# Editing an antibody Fv against Sphingomonas FlgD

A lone helix residue, a lysine, stands out in a binding site otherwise made of strands and loops. The site belongs to the flagellar basal-body rod modification protein FlgD from Sphingomonas, possibly represented here by a single domain. All structures and binding changes are computed predictions, with none measured in the laboratory.

Target: MQYSQVEQSIQQTGVLRNMLDKLSSDDLTSAGQLIGKTAEFDSSVSGFSDDNPAEWRWTFGAKPTTLEAEVLDSAGQVVARAQVTADSSGTFTWDGALAAGGKAKEGTYVLRLTAKAADGSTIPANLTSVGKVQEVVSREGELWAGIGGVALPLAKLTRVAA

Starting Fv: VH: EVQLQQSGAELVRPGASVKLSCTASGFTFDEYSMHWVKQRPEQGLEWIGRISLDDGATRYAPKFQDKATITADTSSNTAYLQLSSLTSEDTAVYYCTRVSNSLYYYHDYWGQGTTLTVSS VL: DIQMTQTTSSLSASLGDRVTISCRASQDIDNQLNWYQQKPDGTVKLLIYYTSKLQSGVPSRFSGSGSGTDYSLTISNLEQEDIATYFCQQSGSKHSTFGGGTKLEIK

Co-folded model of the target and the binder:
Amino acid sequence: MQYSQVEQSIQQTGVLRNMLDKLSSDDLTSAGQLIGKTAEFDSSVSGFSDDNPAEWRWTFGAKPTTLEAEVLDSAGQVVARAQVTADSSGTFTWDGALAAGGKAKEGTYVLRLTAKAADGSTIPANLTSVGKVQEVVSREGELWAGIGGVALPLAKLTRVAA
Amino acid sequence: EVQLQQSGAELVRPGASVKLSCTASGFTFDEYSMHWVKQRPEQGLEWIGRISLDDGATRYAPKFQDKATITADTSSNTAYLQLSSLTSEDTAVYYCTRVSNSLYYYHDYWGQGTTLTVSS
Amino acid sequence: DIQMTQTTSSLSASLGDRVTISCRASQDIDNQLNWYQQKPDGTVKLLIYYTSKLQSGVPSRFSGSGSGTDYSLTISNLEQEDIATYFCQQSGSKHSTFGGGTKLEIK
């Protein structure tokens, strides 16, 4: 199956322009079947709204001794902190509760996990953003999913569940 | 509030290189990309390329692939456009602009523009 | 690359008029079409995205329409502040492209 949707010019044809992987001619229709399903993306970015808590999943290659979660706003400021059960995998759902009190504005948020082994060394996380797909569009020659008011490229999609 | 502040006008000779800057405030992290757009006198706008602020990945229009280099310094919230082997065709106003974090692609904030003049 | 054509490069109209500015793509862009206003001082701002969606803070006298390869921007009830050059932009492909612009003047 051939999935090329690359704009081409007479100056730049051939193999280099076609190295961009593209979906089939009905890719937007097929991707529309994702709407309503829960998806995971290789990203630390999640959307928060009153109707959509921000959600992430993580795994570690080794079980941490301590695990701290920090939620960052779009300016990079920490707006919430939580201690999380220090397991080798888990999920974090954030309802927008601010450390300073009140509720966060709707928008884009980043999860930062700090995990340490017993010897104090840092354990890197495999972190995904989780959410229900609300729509799919084509932009920049790629398919993107709308989740919680933010956009994530389908190229970063790692898991889909009904 | 979102602001994009560009460096001042440049007058350079043909064959030289120049590096233009765009400093952002009001947003700092990885849900955005910074784009550069060229406008020659009495000409339309030309998209040069962009850099993703989360991973540094770049994309260029074919016309600019060997002309332009886009970089960013996330610690100073500054994007850069370097233009090499300058000719009179590079005389233009250069805008930086960001693409919004919404599902749709559009440039919601623009810098004030930097005038580059290439003259012997 | 997708070429965007605005065949009218300059347009004169009277205050209160309804003005329509056209934009044509060289191929179907699936409604991935934006409109920008550039004031005489060079300031650029977004008006319309995704064919017909009005950007926050833009007066409702601006509207967009179209599909496939043919798109338009309409300004109803023209005002003095609408003196500007208007550009369309396609954003559906890997390499975004702009139209040549339509300069609007008040006579």

Numbering is sequential along each chain. Binder residues carry VH or VL, and all others are the target's. Initially, the helix lysine, K156, pairs with VH D54, CDR-H1 meets the D73–G76 loop, and CDR-H3 and VL lie along E135–G141. Each step is compared with the best design so far, the working design.

## VH Y to R at position 104

VH Y104, in CDR-H3, hydrogen-bonds to E135. The edit brings a predicted gain and is kept. The arginine only grazes E135 and V137, but the pose shifts, adding hydrogen bonds from VH E31 to S44 and from the CDR-H3 backbone to R139 and G149. This repositioning may explain the gain.

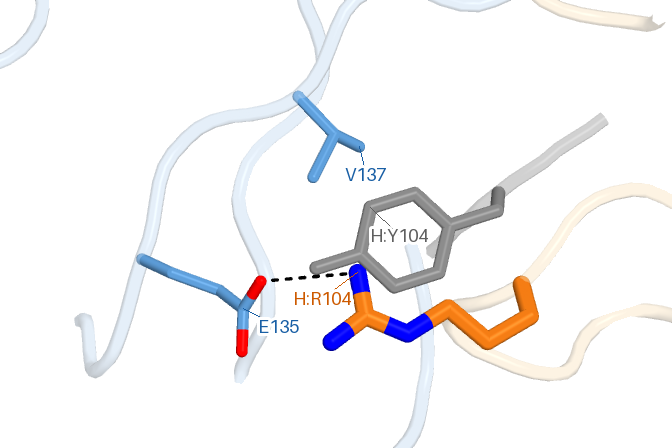
VH Y to R at position 104 near E135 and V137, with the old side chain gray, the new orange and target residues blue. Each close-up shows one of several predicted models, with close polar atoms joined by dashes; a bond that most other predictions lack is treated as absent in the text.

## VH D to E at position 54

VH D54, in CDR-H2, forms a salt bridge with K156. Glutamate is expected to enhance affinity greatly and joins the working design. It keeps the bridge and also hydrogen-bonds to S43 and S44, while VH T28 gains bonds to the D73–G76 backbone. The extra methylene probably lets one carboxylate reach both lysine and serines.

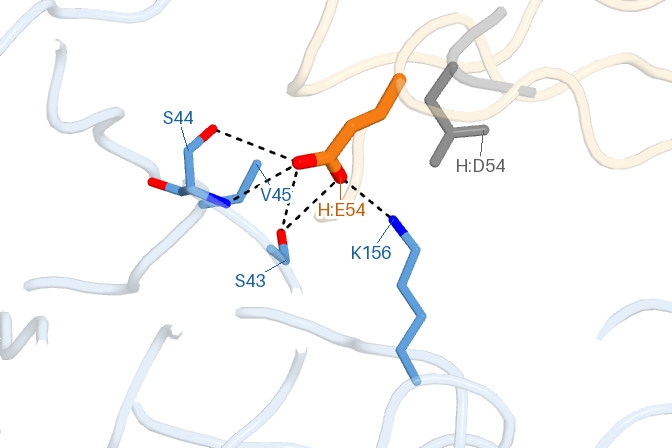
VH D to E at position 54, with S43, S44 and K156.

## VH N to Y at position 101

VH N101 shares a backbone hydrogen bond with A151. The variant is less likely to bind, by the model, and is dropped. Tyrosine retains that bond, rests against V45, W144 and L152, and hydrogen-bonds to K156. However, VH E54 loses a bond to S44 and VH R50 its bridge to E142, so fitting the ring may cost contacts elsewhere in this design.

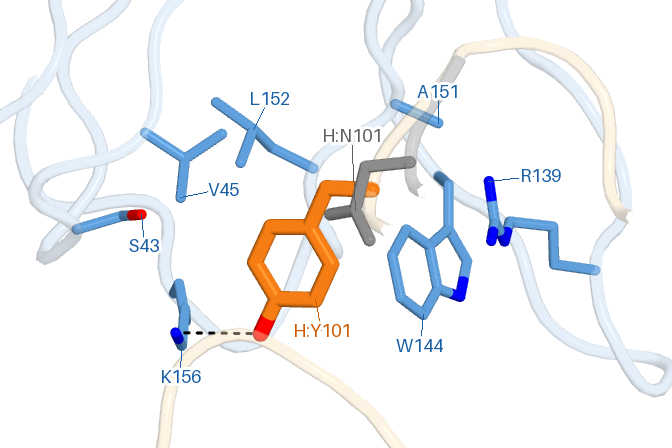
VH N to Y at position 101, with V45, W144, L152 and K156.

## VH S to E at position 100

VH S100 makes only slight contact with R139. The edit gives a large predicted loss and is discarded. The model finds no reliable arrangement of the complex, so the cause is uncertain; a long, charged side chain may not fit here.

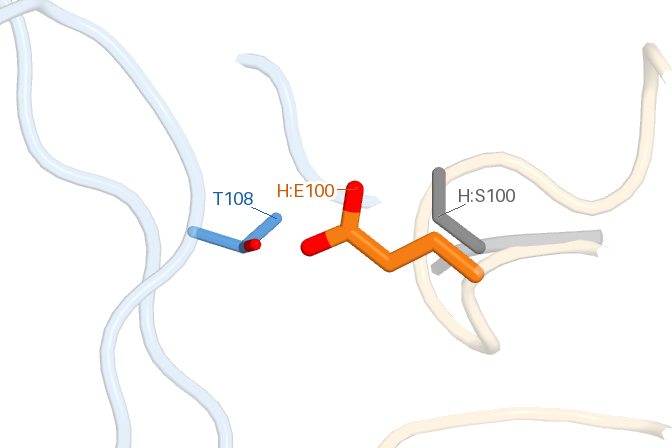
VH S to E at position 100 near T108, with the variant laid onto the earlier pose.

## VH S to K at position 102

The backbone of VH S102 hydrogen-bonds to R139. Lysine is expected to reduce affinity sharply, so serine stays. No dependable pose emerges, though added bulk and positive charge beside an arginine are plausible causes.

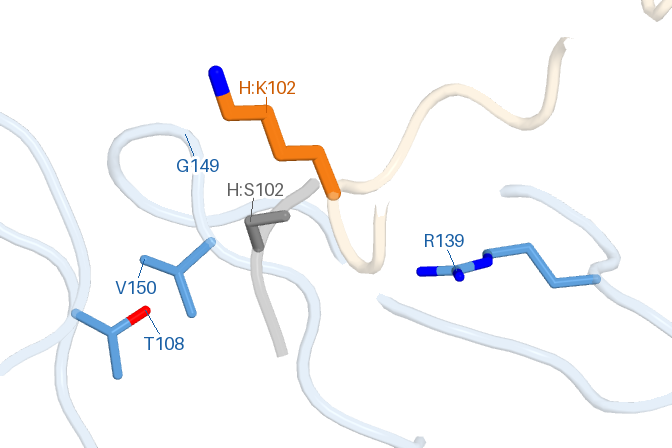
VH S to K at position 102, with R139, G149 and V150.

## VH E to Y at position 54

VH E54 engages S43, S44 and K156. The variant is far less likely to bind, by the model, and is set aside. Tyrosine lies against P153 and K156 without the salt bridge or serine bonds, suggesting that packing cannot replace this polar network.

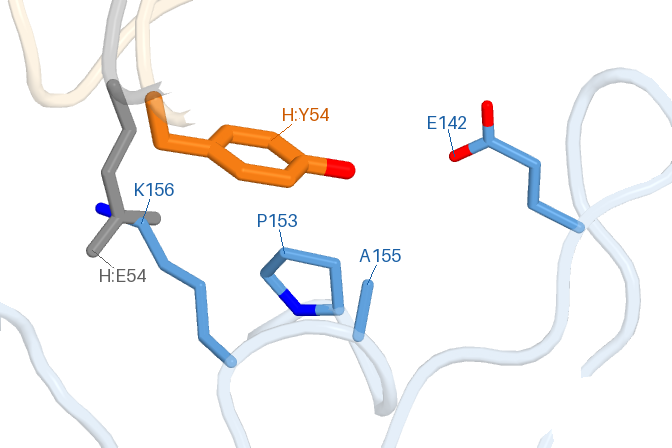
VH E to Y at position 54 near P153 and K156, with the old binder laid onto the new pose.

## VH L to P at position 103

VH L103 contacts E135 and G149, and its backbone hydrogen-bonds to R139 and G149. A large predicted loss follows, and leucine remains. Proline touches G149, V150 and A151, but those backbone bonds vanish, as do the VH T28 bonds to D73–G76. Its rigid ring and missing amide hydrogen probably disturb the loop's fit.

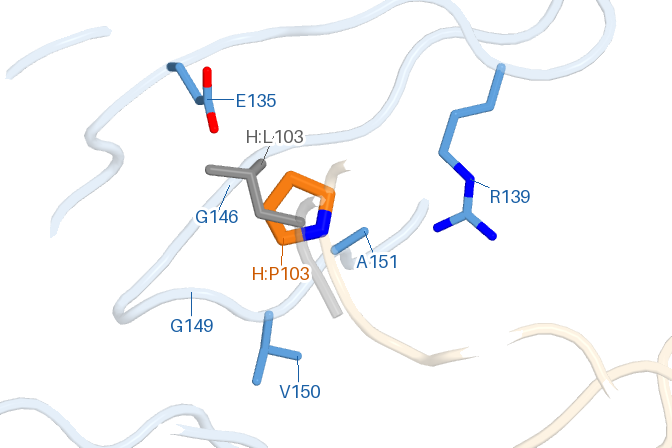
VH L to P at position 103, with E135, R139 and G149–A151.

## VL K to F at position 94

VL K94, in CDR-L3, makes backbone hydrogen bonds with E140 and G141. The edit is expected to reduce affinity greatly and is not kept. The complex cannot be placed with confidence, but a neutral ring may suit this acidic loop less well than lysine.

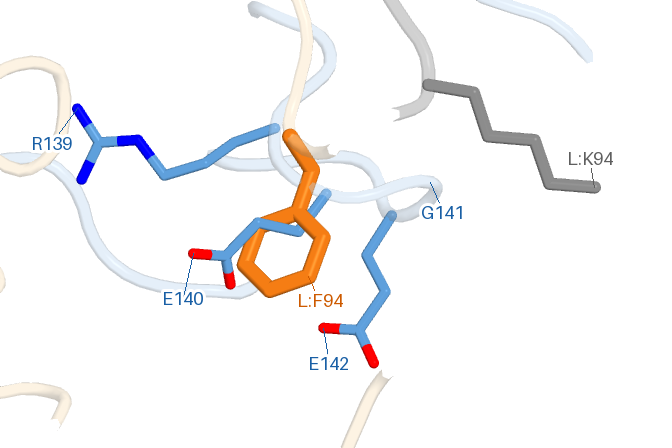
VL K to F at position 94 near R139–E142, with the variant laid onto the earlier pose.

## VH F to I at position 27, R to Q at 59, S to H at 102 and Y to F at 105

VH F27 brushes S74–G76, VH R59 binds E140 and E142, VH S102 bonds to R139, and VH Y105 contacts R139 and hydrogen-bonds to E140. Together the edits produce a large predicted loss and are discarded. No trustworthy pose results. Removing a charge and a hydroxyl facing the acidic loop may contribute, but no single edit can be blamed.

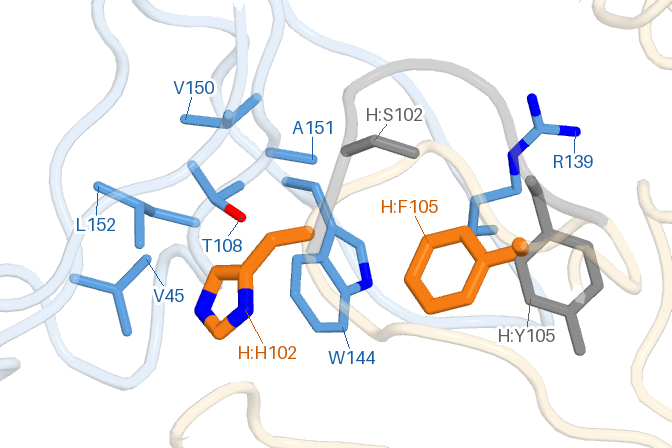
VH S to H at position 102 and Y to F at 105, with T108, R139 and W144.

## VH E to H at position 54

VH E54 links the S43–S44 pair to K156. Histidine makes the design less likely to bind, by the model, so glutamate stays. The ring only leans on K156, the pose moves, and VH T28 loses its bonds to D73–G76. The missing carboxylate is again the likely cause.

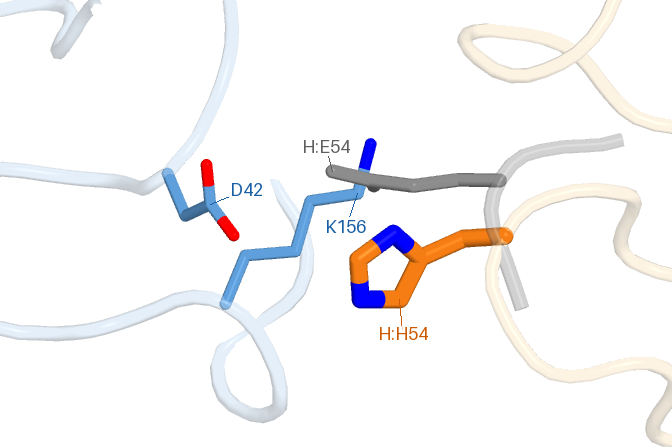
VH E to H at position 54 near D42 and K156, with the old binder laid onto the new pose.

## VH E to A at position 31, S to D at 52, N to Y at 101 and R to Y at 104

VH E31 contacts V45, S74, T108 and V110, while VH S52 has no stable partner. VH N101 bonds to the A151 backbone, and VH R104 grazes E135 and R139. The combination yields a predicted gain and becomes the working design.

VH D52 adds a salt bridge to K156, and VH Y101 rests on V45 and L152 while hydrogen-bonding to K156. VH A31 and VH Y104 make only light contact. Tyrosine at VH 101 was unfavorable alone, so the smaller VH A31 may make room near V45, or the new bridge may compensate. These contributions cannot be separated.

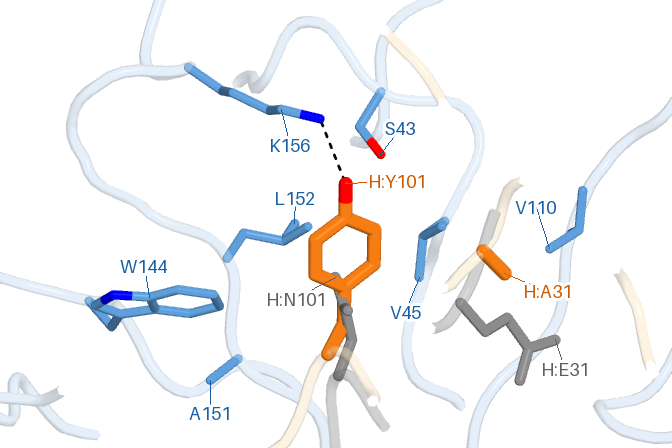
VH N to Y at position 101 and E to A at 31, with V45, V110, L152 and K156.

## VH Y to R at position 32

VH Y32 only brushes S74. Arginine is expected to reduce affinity sharply and is dropped. It finds no lasting partner, and the VH T28 bonds to D73–G76 disappear. The tyrosine may support the shape of CDR-H1.

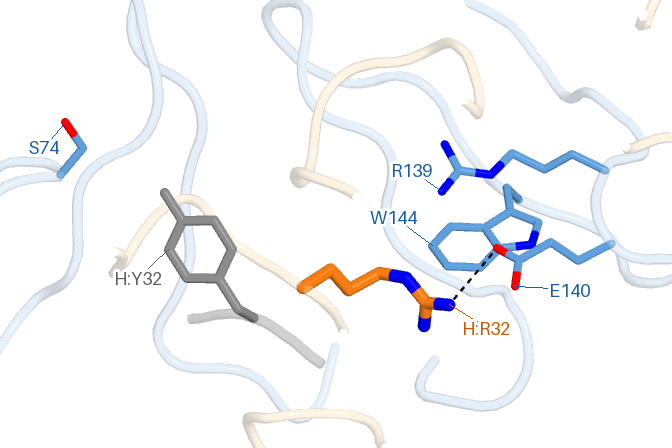
VH Y to R at position 32, with S74, R139 and E140.

## VL S to L at position 91

VL S91 shares a backbone hydrogen bond with E140. The result is a predicted loss, and serine is retained. Leucine makes no consistent target contact, and VL K94 also loses its bond to E140, suggesting that the added bulk displaces CDR-L3.

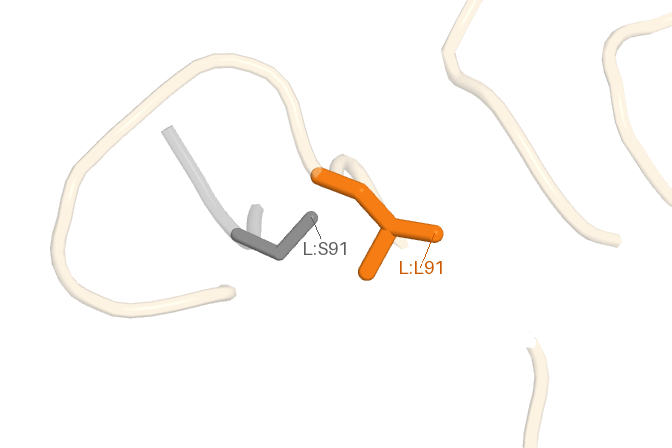
VL S to L at position 91, with no target residue close enough to draw.

## VH Y to T at position 101

VH Y101 contacts V45, L152 and K156. Predicted binding is essentially unchanged, and the working design keeps tyrosine. Threonine instead hydrogen-bonds to T108 and the A151 backbone. The two sets of contacts appear comparable, so the ring seems dispensable.

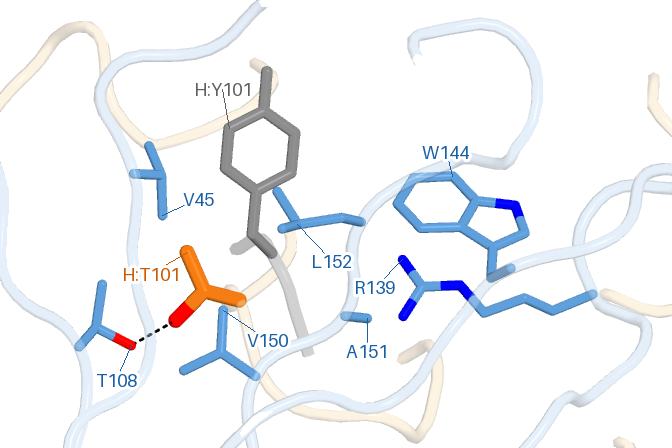
VH Y to T at position 101, with V45, T108, A151 and L152.

## VH E to Y at position 54, Y to H at 101 and Y to A at 105; VL Q to Y at 32

VH E54 binds S43, S44 and K156, VH Y101 contacts V45, L152 and K156, VH Y105 covers R139 and E140, and VL Q32 skims S138–E140. The variant is less likely to bind, by the model, and is set aside.

In a shifted pose, VH Y54 bonds to D42, VH H101 meets V45, T108 and A151, VH A105 contacts only R139, and VL Y32 grazes S138. Losing the VH E54 network probably contributes, as that edit was also unfavorable alone.

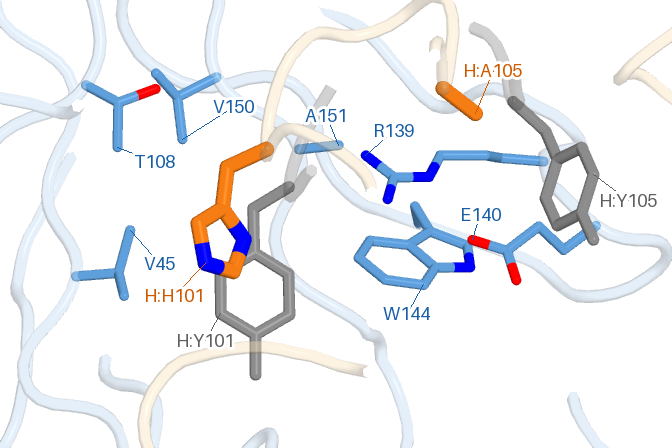
VH Y to H at position 101 and Y to A at 105, with V45, T108, R139 and E140.

## VH E to D at position 54, Y to E at 101 and L to F at 103; VL S to K at 93

VH E54 holds S43, S44 and K156, and VH Y101 meets V45, L152 and K156. VH L103 lies on E135, V137 and A151, while VL S93 brushes E140 and G141. The set gives a large predicted loss and is discarded.

VH F103 spreads onto G146, G149 and V150, but VH D54 keeps only K156, VH E101 bonds only to the A151 backbone, and VL K93 has no steady partner. The VH T28 bonds to D73–G76 also go. Shortening VH 54 reverses an earlier predicted gain and probably shares responsibility.

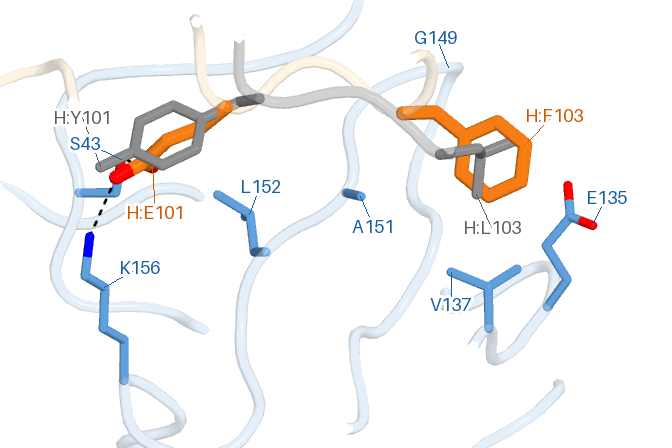
VH Y to E at position 101 and L to F at 103, with V137, A151, L152 and K156.

## VH Y to I at position 105

VH Y105 lies against R139 and E140. Isoleucine is expected to reduce affinity and is not adopted. It touches the same residues, but VH R59 and VL S91 lose their links to E140. A flat ring may position this loop better than a branched side chain.

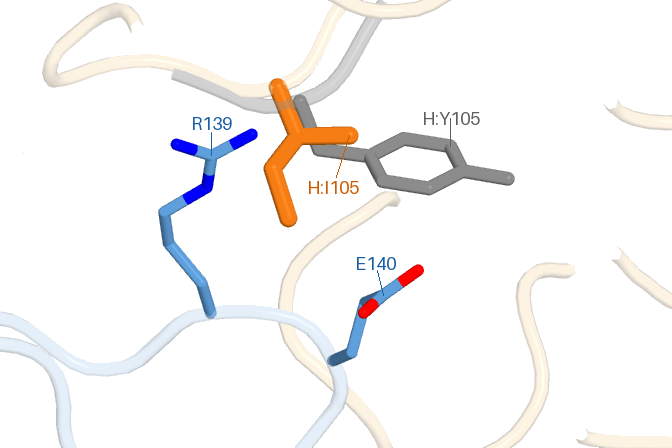
VH Y to I at position 105, with R139 and E140.

## The resulting design and the site's preferences

The best design comes from the combined step at VH 31, 52, 101 and 104. It differs from the start at VH A31, VH D52, VH E54 and VH Y101. Its interface is modelled with confidence, and it is far more likely to bind, by the model.

Final Fv: VH: EVQLQQSGAELVRPGASVKLSCTASGFTFDAYSMHWVKQRPEQGLEWIGRIDLEDGATRYAPKFQDKATITADTSSNTAYLQLSSLTSEDTAVYYCTRVSYSLYYYHDYWGQGTTLTVSS VL: DIQMTQTTSSLSASLGDRVTISCRASQDIDNQLNWYQQKPDGTVKLLIYYTSKLQSGVPSRFSGSGSGTDYSLTISNLEQEDIATYFCQQSGSKHSTFGGGTKLEIK

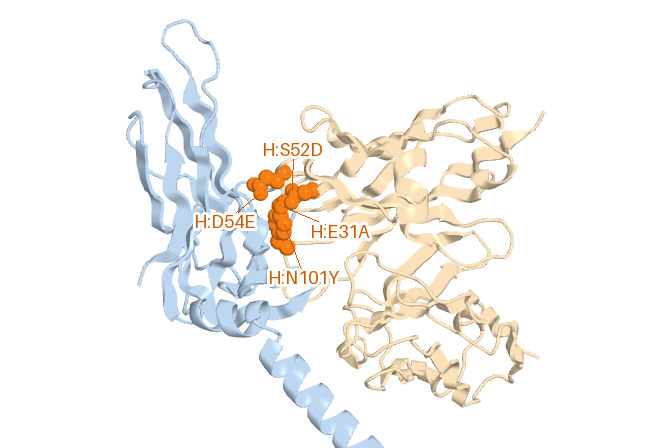
The final complex, with the target pale blue, the binder pale orange and side chains that differ from the start as orange spheres.

The predictions favor acidic residues around K156, supplied by VH D52, VH E54 and VH D55. The clearest preference is glutamate at VH 54, long enough to reach S43 and S44 too. At the R139–E142 segment, they favor VH R59 for charge pairing, the ring of VH Y105, and backbone bonds from VL K94 and the small serines at VH 100, VH 102 and VL 91. VH L103 supplies nonpolar packing against V137 and A151, while VH 101 accepts tyrosine or threonine in the final setting.

The predictions disfavor rings or a shorter acid at VH 54, proline at VH 103, arginine at VH 32, phenylalanine at VL 94, and larger side chains in place of those serines. Many predicted losses also detach VH T28 from the D73–G76 backbone, so a new local contact is best judged by whether the rest of the interface survives.